Side-chain swaps in a minibinder against a SnoaL-like protein

The target was a SnoaL-like domain-containing protein from Paracoccaceae.

Target sequence: MRLLNKDEIVKLANSYAKAWTAHDGAAVAGHFADHGTAEVNGAEPVKGHAAIAELTTALFEMFADLHMMCDDIRISGHNAVVTWTFYGHHADNAKFAKISGWEEWTLTDDLKIARSRRWYDPEDLIEQCGEAAAQMN

Starting binder: SFEEVLEEIKELAKSNLNTKEKKKEAEKKRKELHKALMEKIAEIRKKSGDSEEASKKIRKAFKQWLMAQLVLARL

Predicted structure:
């Protein structure tokens, strides 16, 4: 495996957050390896650019003004943990939500995300915009 | 079916079950929900391939799945 440049990994994290804030699901997915996986809160991973773009775009439809900030990153070899803050208004009820969480990455030699595991506290999100969550529409 | 599992989760949230019973049922529903989602996506792909129609349906299913996960997390 190639030694990865830490500055390049930081740039990758900033590019990723920018793609989320631009509401560009294809651009978000483009940060992943061709068969890369994305897991959210321990649910079964989605695999590949098409599925990752669809999942990401579904989130943009739920939070049309979503903004993501990369707060910090810790890097060791081909592994990184990005802490982030997500905020926006839920599309169904206009309730504001601001939550923090993290995303664990395993990176390829060409600086693509091979595996992503995202975690945030779902109780925090529900307490801030829970009425929309309860509707399941 | 995916839609049946979504309805069962909604009914579970409205039920008079106590907290312990709801948590037990929620764990069961998480497994059913995952299987139902995978089957729903496969069905959409089989009918419509990689069309924009398929994409819209898959995004709707993902939104429903994400909301159901939040409801289950509170139980």
């Amino acid at each position: 495996m190639r030694l990865l440049n830490k500055d390049e990994i930081v740039k990758l994290a900033n590019s990723y957050a920018k793609a989320w804030t631009a509401h560009d699901g294809a651009a978000v997915a483009g940060h992943f390896a061709d068969h890369g996986t994305a897991e959210v809160n321990g649910a079964e991973p989605v695999k590949g650019h098409a599925a990752i773009a669809e999942l990401t775009t579904a989130l943009f439809e739920m939070f049309a003004d979503l903004h993501m900030m990369c707060d910090d990153i810790r890097i060791s070899g081909h592994n990184a943990v990005v802490t982030w803050t997500f905020y926006g208004h839920h599309a169904d009820n206009a309730k504001f939500a601001k939550i923090s969480g993290w995303e664990e990455w395993t990176l390829t030699d060409d600086l693509k995300i091979a595996r992503s595991r995202r975690w945030y506290d779902p109780e925090d999100l529900i307490e801030q915009c829970g009425e929309a969550a309860a509707q399941m529409n | 079916s995916f839609e049946e599992v979504l309805e069962e989760i909604k009914e579970l949230a409205k039920s008079n079950l106590n907290t312990k019973e709801k948590k037990k049922e929620a764990e069961k529903k998480r497994k059913e929900l995952h299987k139902a989602l995978m089957e729903k996506i496969a069905e959409i792909r089989k009918k419509s391939g990689d069309s924009e129609e398929a994409s819209k349906k898959i995004r709707k299913a993902f939104k429903q799945w994400l909301m159901a996960q939040l409801v289950l997390a509170r139980l």

All structures and binding effects described here were predicted by computation, and none was measured experimentally.

The first round combined the binder swaps R59L, A73G and R74W, and ranked worse than the starting design, which remained the parent. R59 had formed salt bridges with the target's E54 and E61, and R74 with its E123, while A73 touched its P122. The variant could not be placed reliably, plausibly because neither leucine nor tryptophan can pair with a carboxylate.

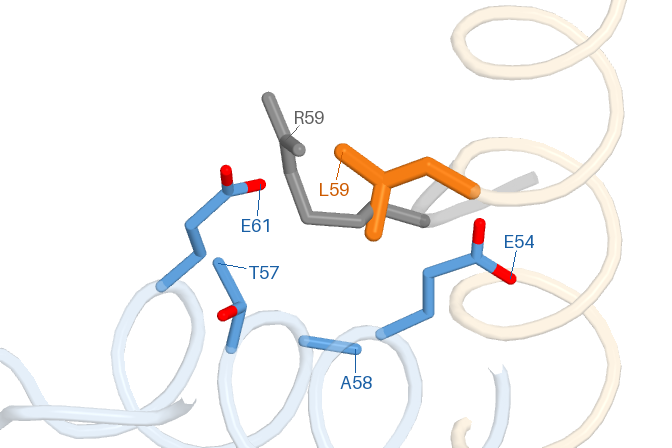
R59L near the target's E54 and E61, with the old side chain gray, the new one orange and target residues blue. Here and below, any dashes link polar atoms that lie close in one sampled model; some don't hold up in repeat predictions, and the text doesn't count them.

K63I, M67A and A68M together were predicted to weaken binding. K63 had paired with the target's E61, M67 lay against its M62 and M136, and A68 grazed M136. No dependable pose emerged, and the lost charge and shortened side chain were both possible causes.

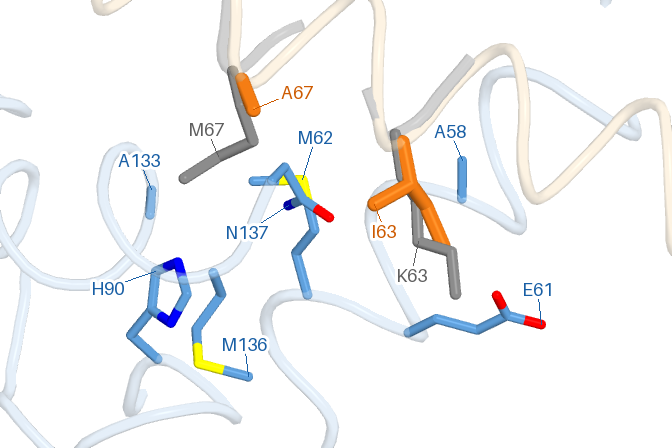
K63I and M67A beside the target's E61, M62 and M136.

With W65I and L66M, the binder was less likely to bind, by the model. W65 had covered the target's A43 and L55, and L66 met its L55 and L59. The new placement was uncertain, suggesting that this nonpolar patch required a particular shape as well as hydrophobicity.

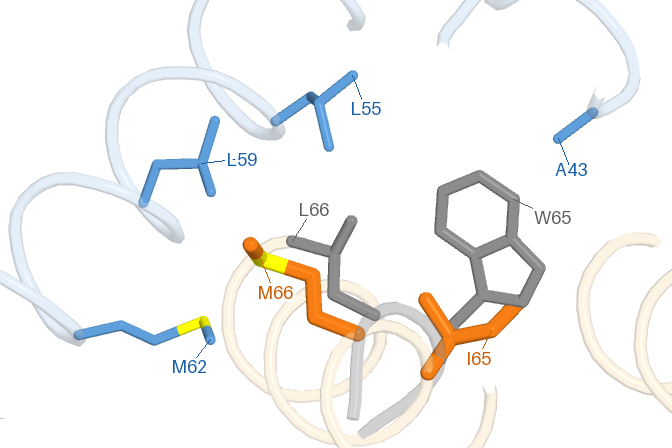
W65I and L66M laid onto the parent's pose, near the target's A43, L55 and L59.

The fourth round, K10Y, R59Y and K63I, ranked worse. K10 had touched the target's M136, and the other two swaps removed both positive partners of its E61. That loss may explain the poorly defined complex.

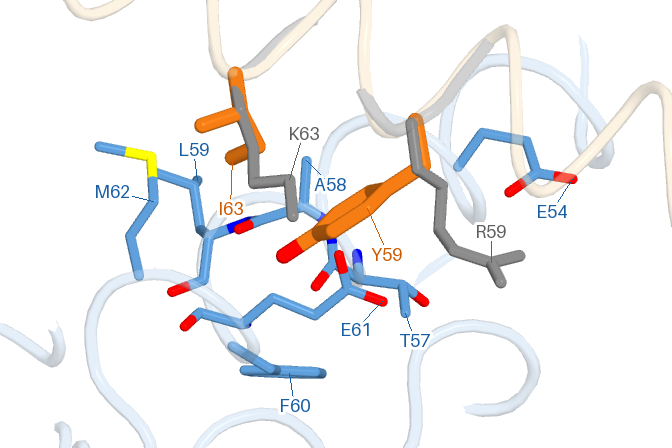
R59Y and K63I overlaid on the parent's pose, by the target's E54 and E61.

Weaker binding was predicted for I58V, R59W and Q64E. I58 had rested against the target's E54 and Q64 brushed its N137. The binder found no clear position, perhaps because losing arginine and adding glutamate made it less suited to an acidic surface.

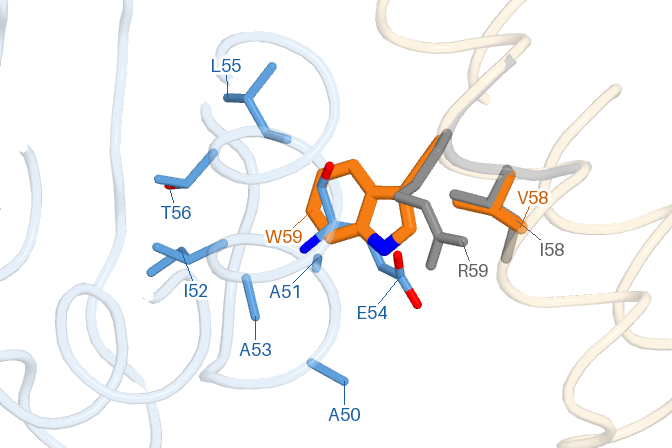
R59W and I58V laid onto the parent's pose, near the target's E54 and L55.

F62V, M67V and L70M ranked worse as a set. F62 had spanned the target's V46, E54 and L55, M67 reached its M136, and L70 met its P122, L125 and I126. With three nonpolar contacts altered and no trustworthy pose, the cause could not be isolated.

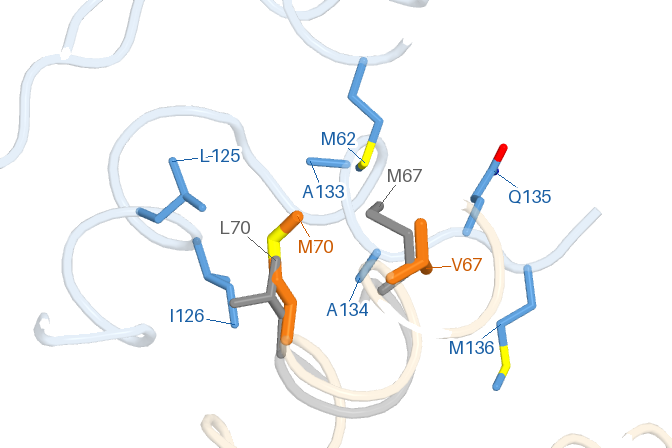
L70M and M67V near the target's L125, I126 and M136.

D50E with S55K was predicted to strengthen binding and became the new parent. The binder's loop position 50 made no steady contact before or after. K55 lay against the target's E54, replacing serine's hydrogen bond, and its charge may have suited that acidic neighbor. Elsewhere, K10 gained a hydrogen bond to the backbone of the target's M136 and V71 met its A134, while R74 lost its salt bridge to the target's E123.

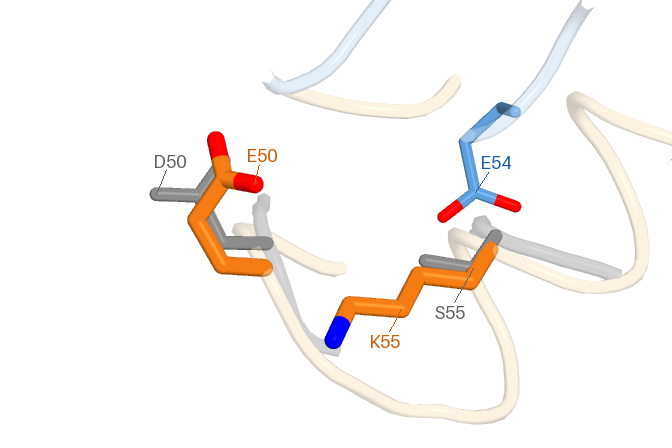
S55K and D50E, shown with the target's E54.

The pair F62A and Q69M ranked far worse. Q69 had only grazed the target's A43, whereas F62 was central to the interface. No reliable pose was found, and the space left by removing the ring seemed the likelier cause.

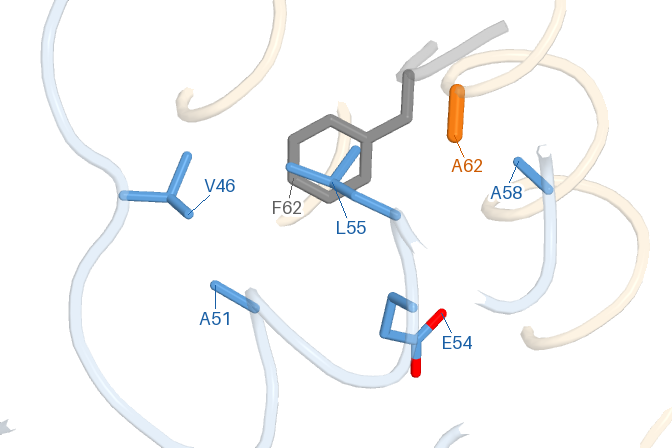
F62A opposite the target's V46, E54 and L55.

N18S, H34G and M67V made the binder much more likely to bind, by the model, and all three were carried forward. Position 18 stayed clear of the target, and G34 largely gave up histidine's contact with the target's E44. V67 kept methionine's contacts with the target's Q135 and M136 and added A134. The binder's L6, M38 and W65 gained the target's M136, E44 and V46, respectively, though K10 lost its hydrogen bond. Smaller side chains may have allowed closer seating, but M67V had also appeared in a losing set and could not take sole credit.

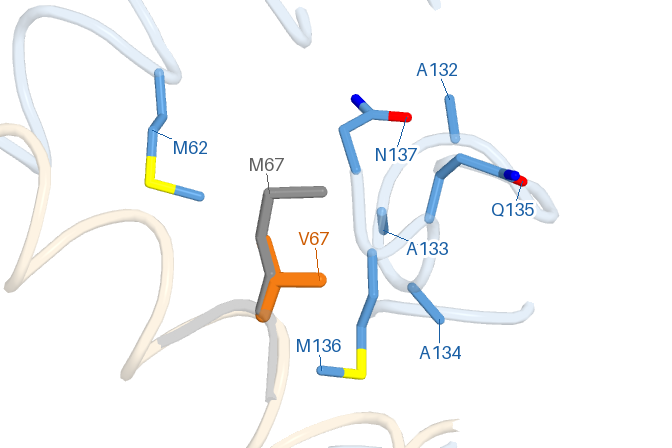
M67V beside the target's A134, Q135 and M136.

The tenth round brought W65F, Q69F and R74K, and ranked far worse. W65 had covered the target's A43, V46 and L55, with Q69 at the edge of A43, while R74 touched its I126 and paired with its E131. The pose became uncertain although ring and charge were retained, so size and reach may have mattered.

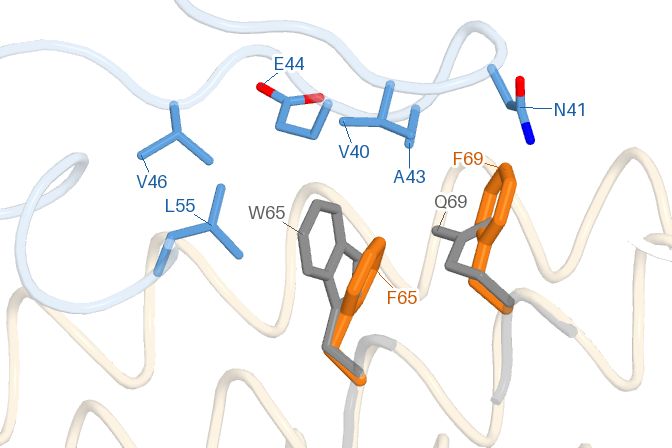
W65F and Q69F overlaid on the parent's pose, by the target's A43, V46 and L55.

K55S, V67F and A68G were predicted to weaken binding greatly. S55 recovered its hydrogen bond to the target's E54, F67 exchanged the target's Q135 for A133, and G68 no longer reached its M136. The binder's L6, I9 and K10 also lost M136, suggesting that the target's tail had been displaced. New salt bridges from R45 and R74 did not compensate.

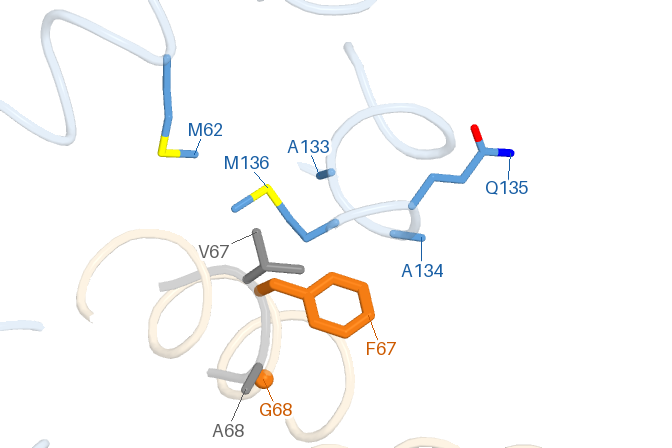
V67F and A68G near the target's A133, A134 and M136.

Combining F62Y with V71M gave a far worse ranking. Y62 kept the target's V46, E54 and L55 but lost A51, while M71 retained valine's contacts with its A134 and M136. A hydroxyl might be costly in this largely nonpolar site, but the small contact change did not explain so large a drop.

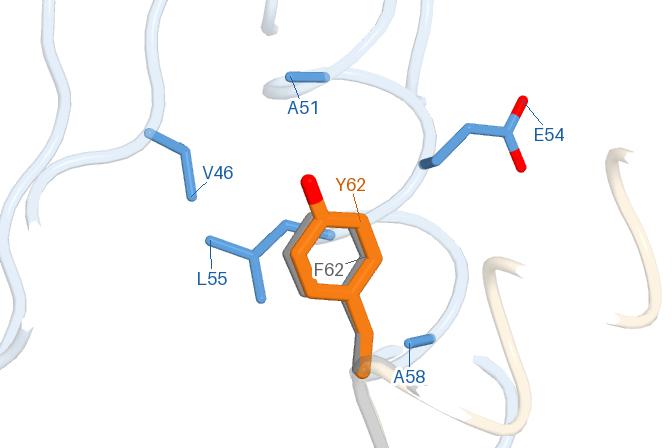
F62Y among the target's V46, A51, E54 and L55.

By the model, L6I, K10L and W65H left the binder much less likely to bind. L6 and K10 had both touched the target's M136. No pose was dependable, and the smaller, more polar histidine was probably a poor substitute for tryptophan against the target's A43, V46 and L55.

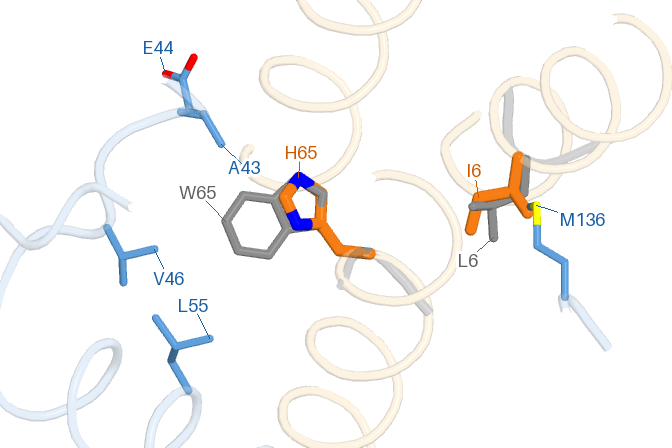
W65H and L6I laid onto the parent's pose, with the target's A43, V46 and M136.

L6F with F62M ranked about level with the parent, which was retained. F6 still touched the target's M136, and the binder's M62 kept the target's A51, E54 and L55 while losing V46. A long, flexible, nonpolar side chain could apparently stand in for the ring, at least alongside F6.

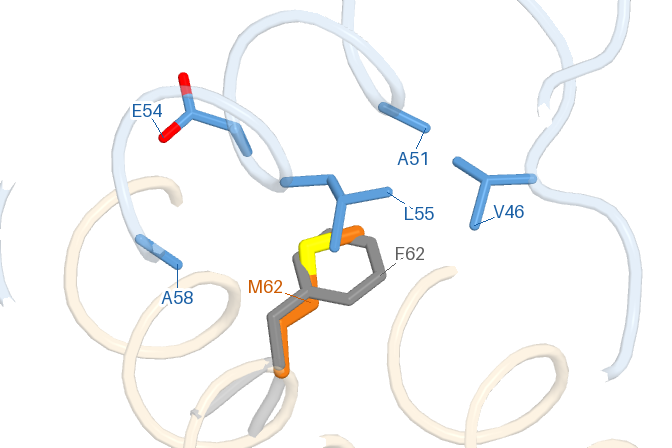
F62M facing the target's V46, A51, E54 and L55.

Much weaker binding was predicted for K55A, F62L and K63R. A55 scarcely reached the target's E54, and L62 lost its V46 and A51. R63 formed a salt bridge with the target's D92 in place of E61. The binder's L66 and L70 also lost contacts, consistent with a looser fit along their helix.

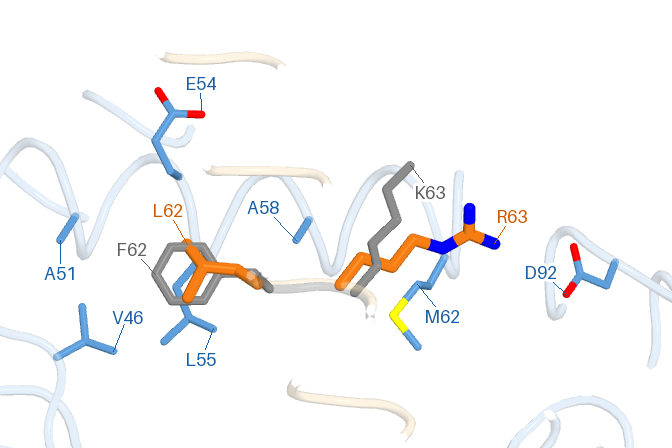
F62L and K63R, with the target's V46, A51, L55 and D92.

R30F, R45F and A73S ranked better and were adopted into the parent. Where R30 had made no steady contact, F30 lay against the target's G42 and A43. F45 settled against the target's A50 and A51, which arginine had only brushed, and S73 kept alanine's contact with its P122. Flat rings plausibly suited these small, exposed residues. The binder's M38, E50 and R59 also gained contacts, although W65 lost the target's L55.

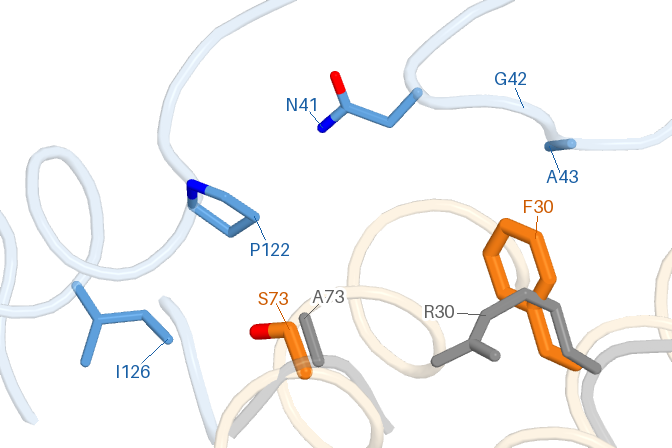
A73S and R30F with the target's P122, G42 and A43.

I58F, A68G and R74V were predicted to weaken binding sharply. The original residues had touched the target's E54, M136 and I126, respectively. The variant had no clear placement, and crowding at 58, a helix loosened by glycine or lost reach at 74 could each have contributed.

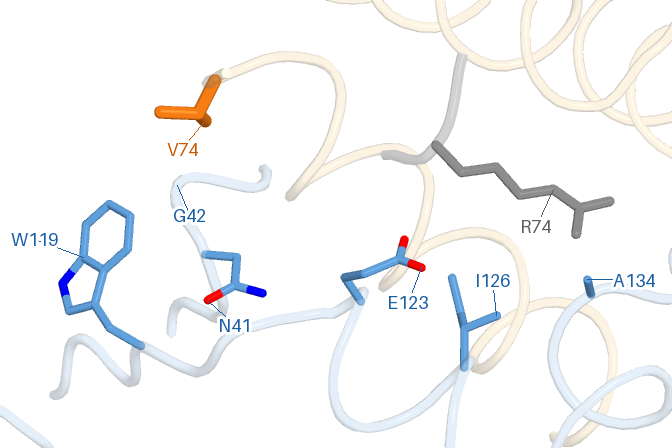
R74V overlaid on the parent's pose, near the target's E123 and I126.

The set R59F, K63N and L66Y ranked far worse. It removed the salt bridges to the target's E54 and E61 and put a bulky, hydroxyl-bearing ring where leucine had met its L59 and M62. Either change might account for the unreliable pose.

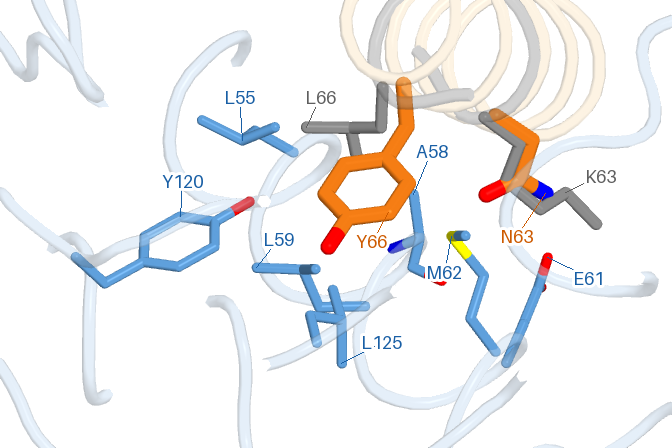
L66Y and K63N laid onto the parent's pose, by the target's L59, E61 and M62.

K35N with R59M made binding much less likely, by the model, and left the pose unresolved. K35 had only skimmed the target's E44, so the loss of R59's two salt bridges was the more probable cause. Methionine offered a long side chain but no charge.

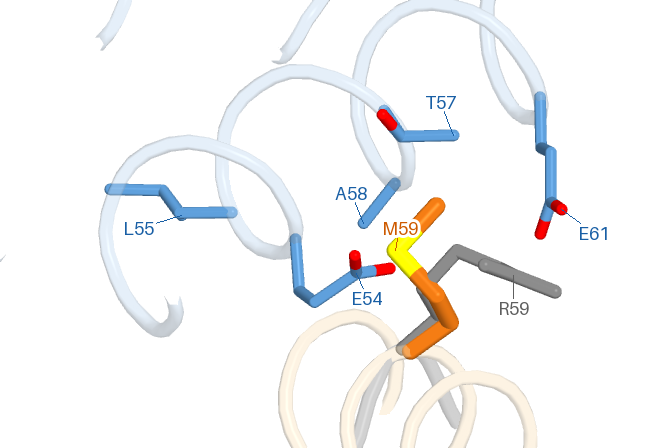
R59M overlaid on the parent's pose, near the target's E54 and E61.

The best design was that of the sixteenth round, carrying N18S, R30F, H34G, R45F, D50E, S55K, M67V and A73S. It ranked far better than the start, and its interface was predicted with confidence.

Final binder: SFEEVLEEIKELAKSNLSTKEKKKEAEKKFKELGKALMEKIAEIFKKSGESEEAKKKIRKAFKQWLVAQLVLSRL

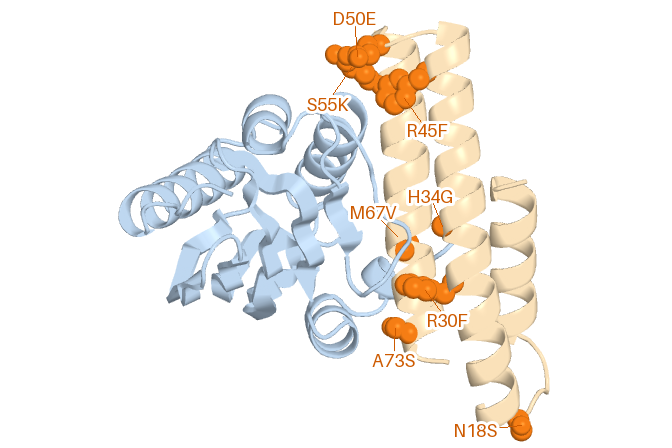
The final complex, with the target pale blue, the binder pale orange and side chains that differ from the start as orange spheres.

The predictions favored a binder whose third helix combined positive charge with closely fitted nonpolar side chains, although grouped swaps made each preference an inference. R59 and K63 paired with the target's acidic E54 and E61, with K55 alongside. The binder's F62, W65, L66 and L70 covered a hydrophobic surface that included the target's V46, L55, L59, M62, L125 and I126, with R74 also reaching I126. Compact V67, A68 and V71, helped by L6, I9 and K10 of the first helix, held the target's tail around M136. On the second helix, phenylalanines at 30 and 45 extended the interface over the target's glycine and alanine residues, next to a small residue at binder position 34.

The changes to avoid, by the same predictions, were uncharged residues at binder positions 59 and 63, smaller side chains at 65, glycine at 68 and replacements at 66 or 74. At 62, short or hydroxyl-bearing side chains appeared only in losing designs, and methionine was the only substitute tried that held level with phenylalanine.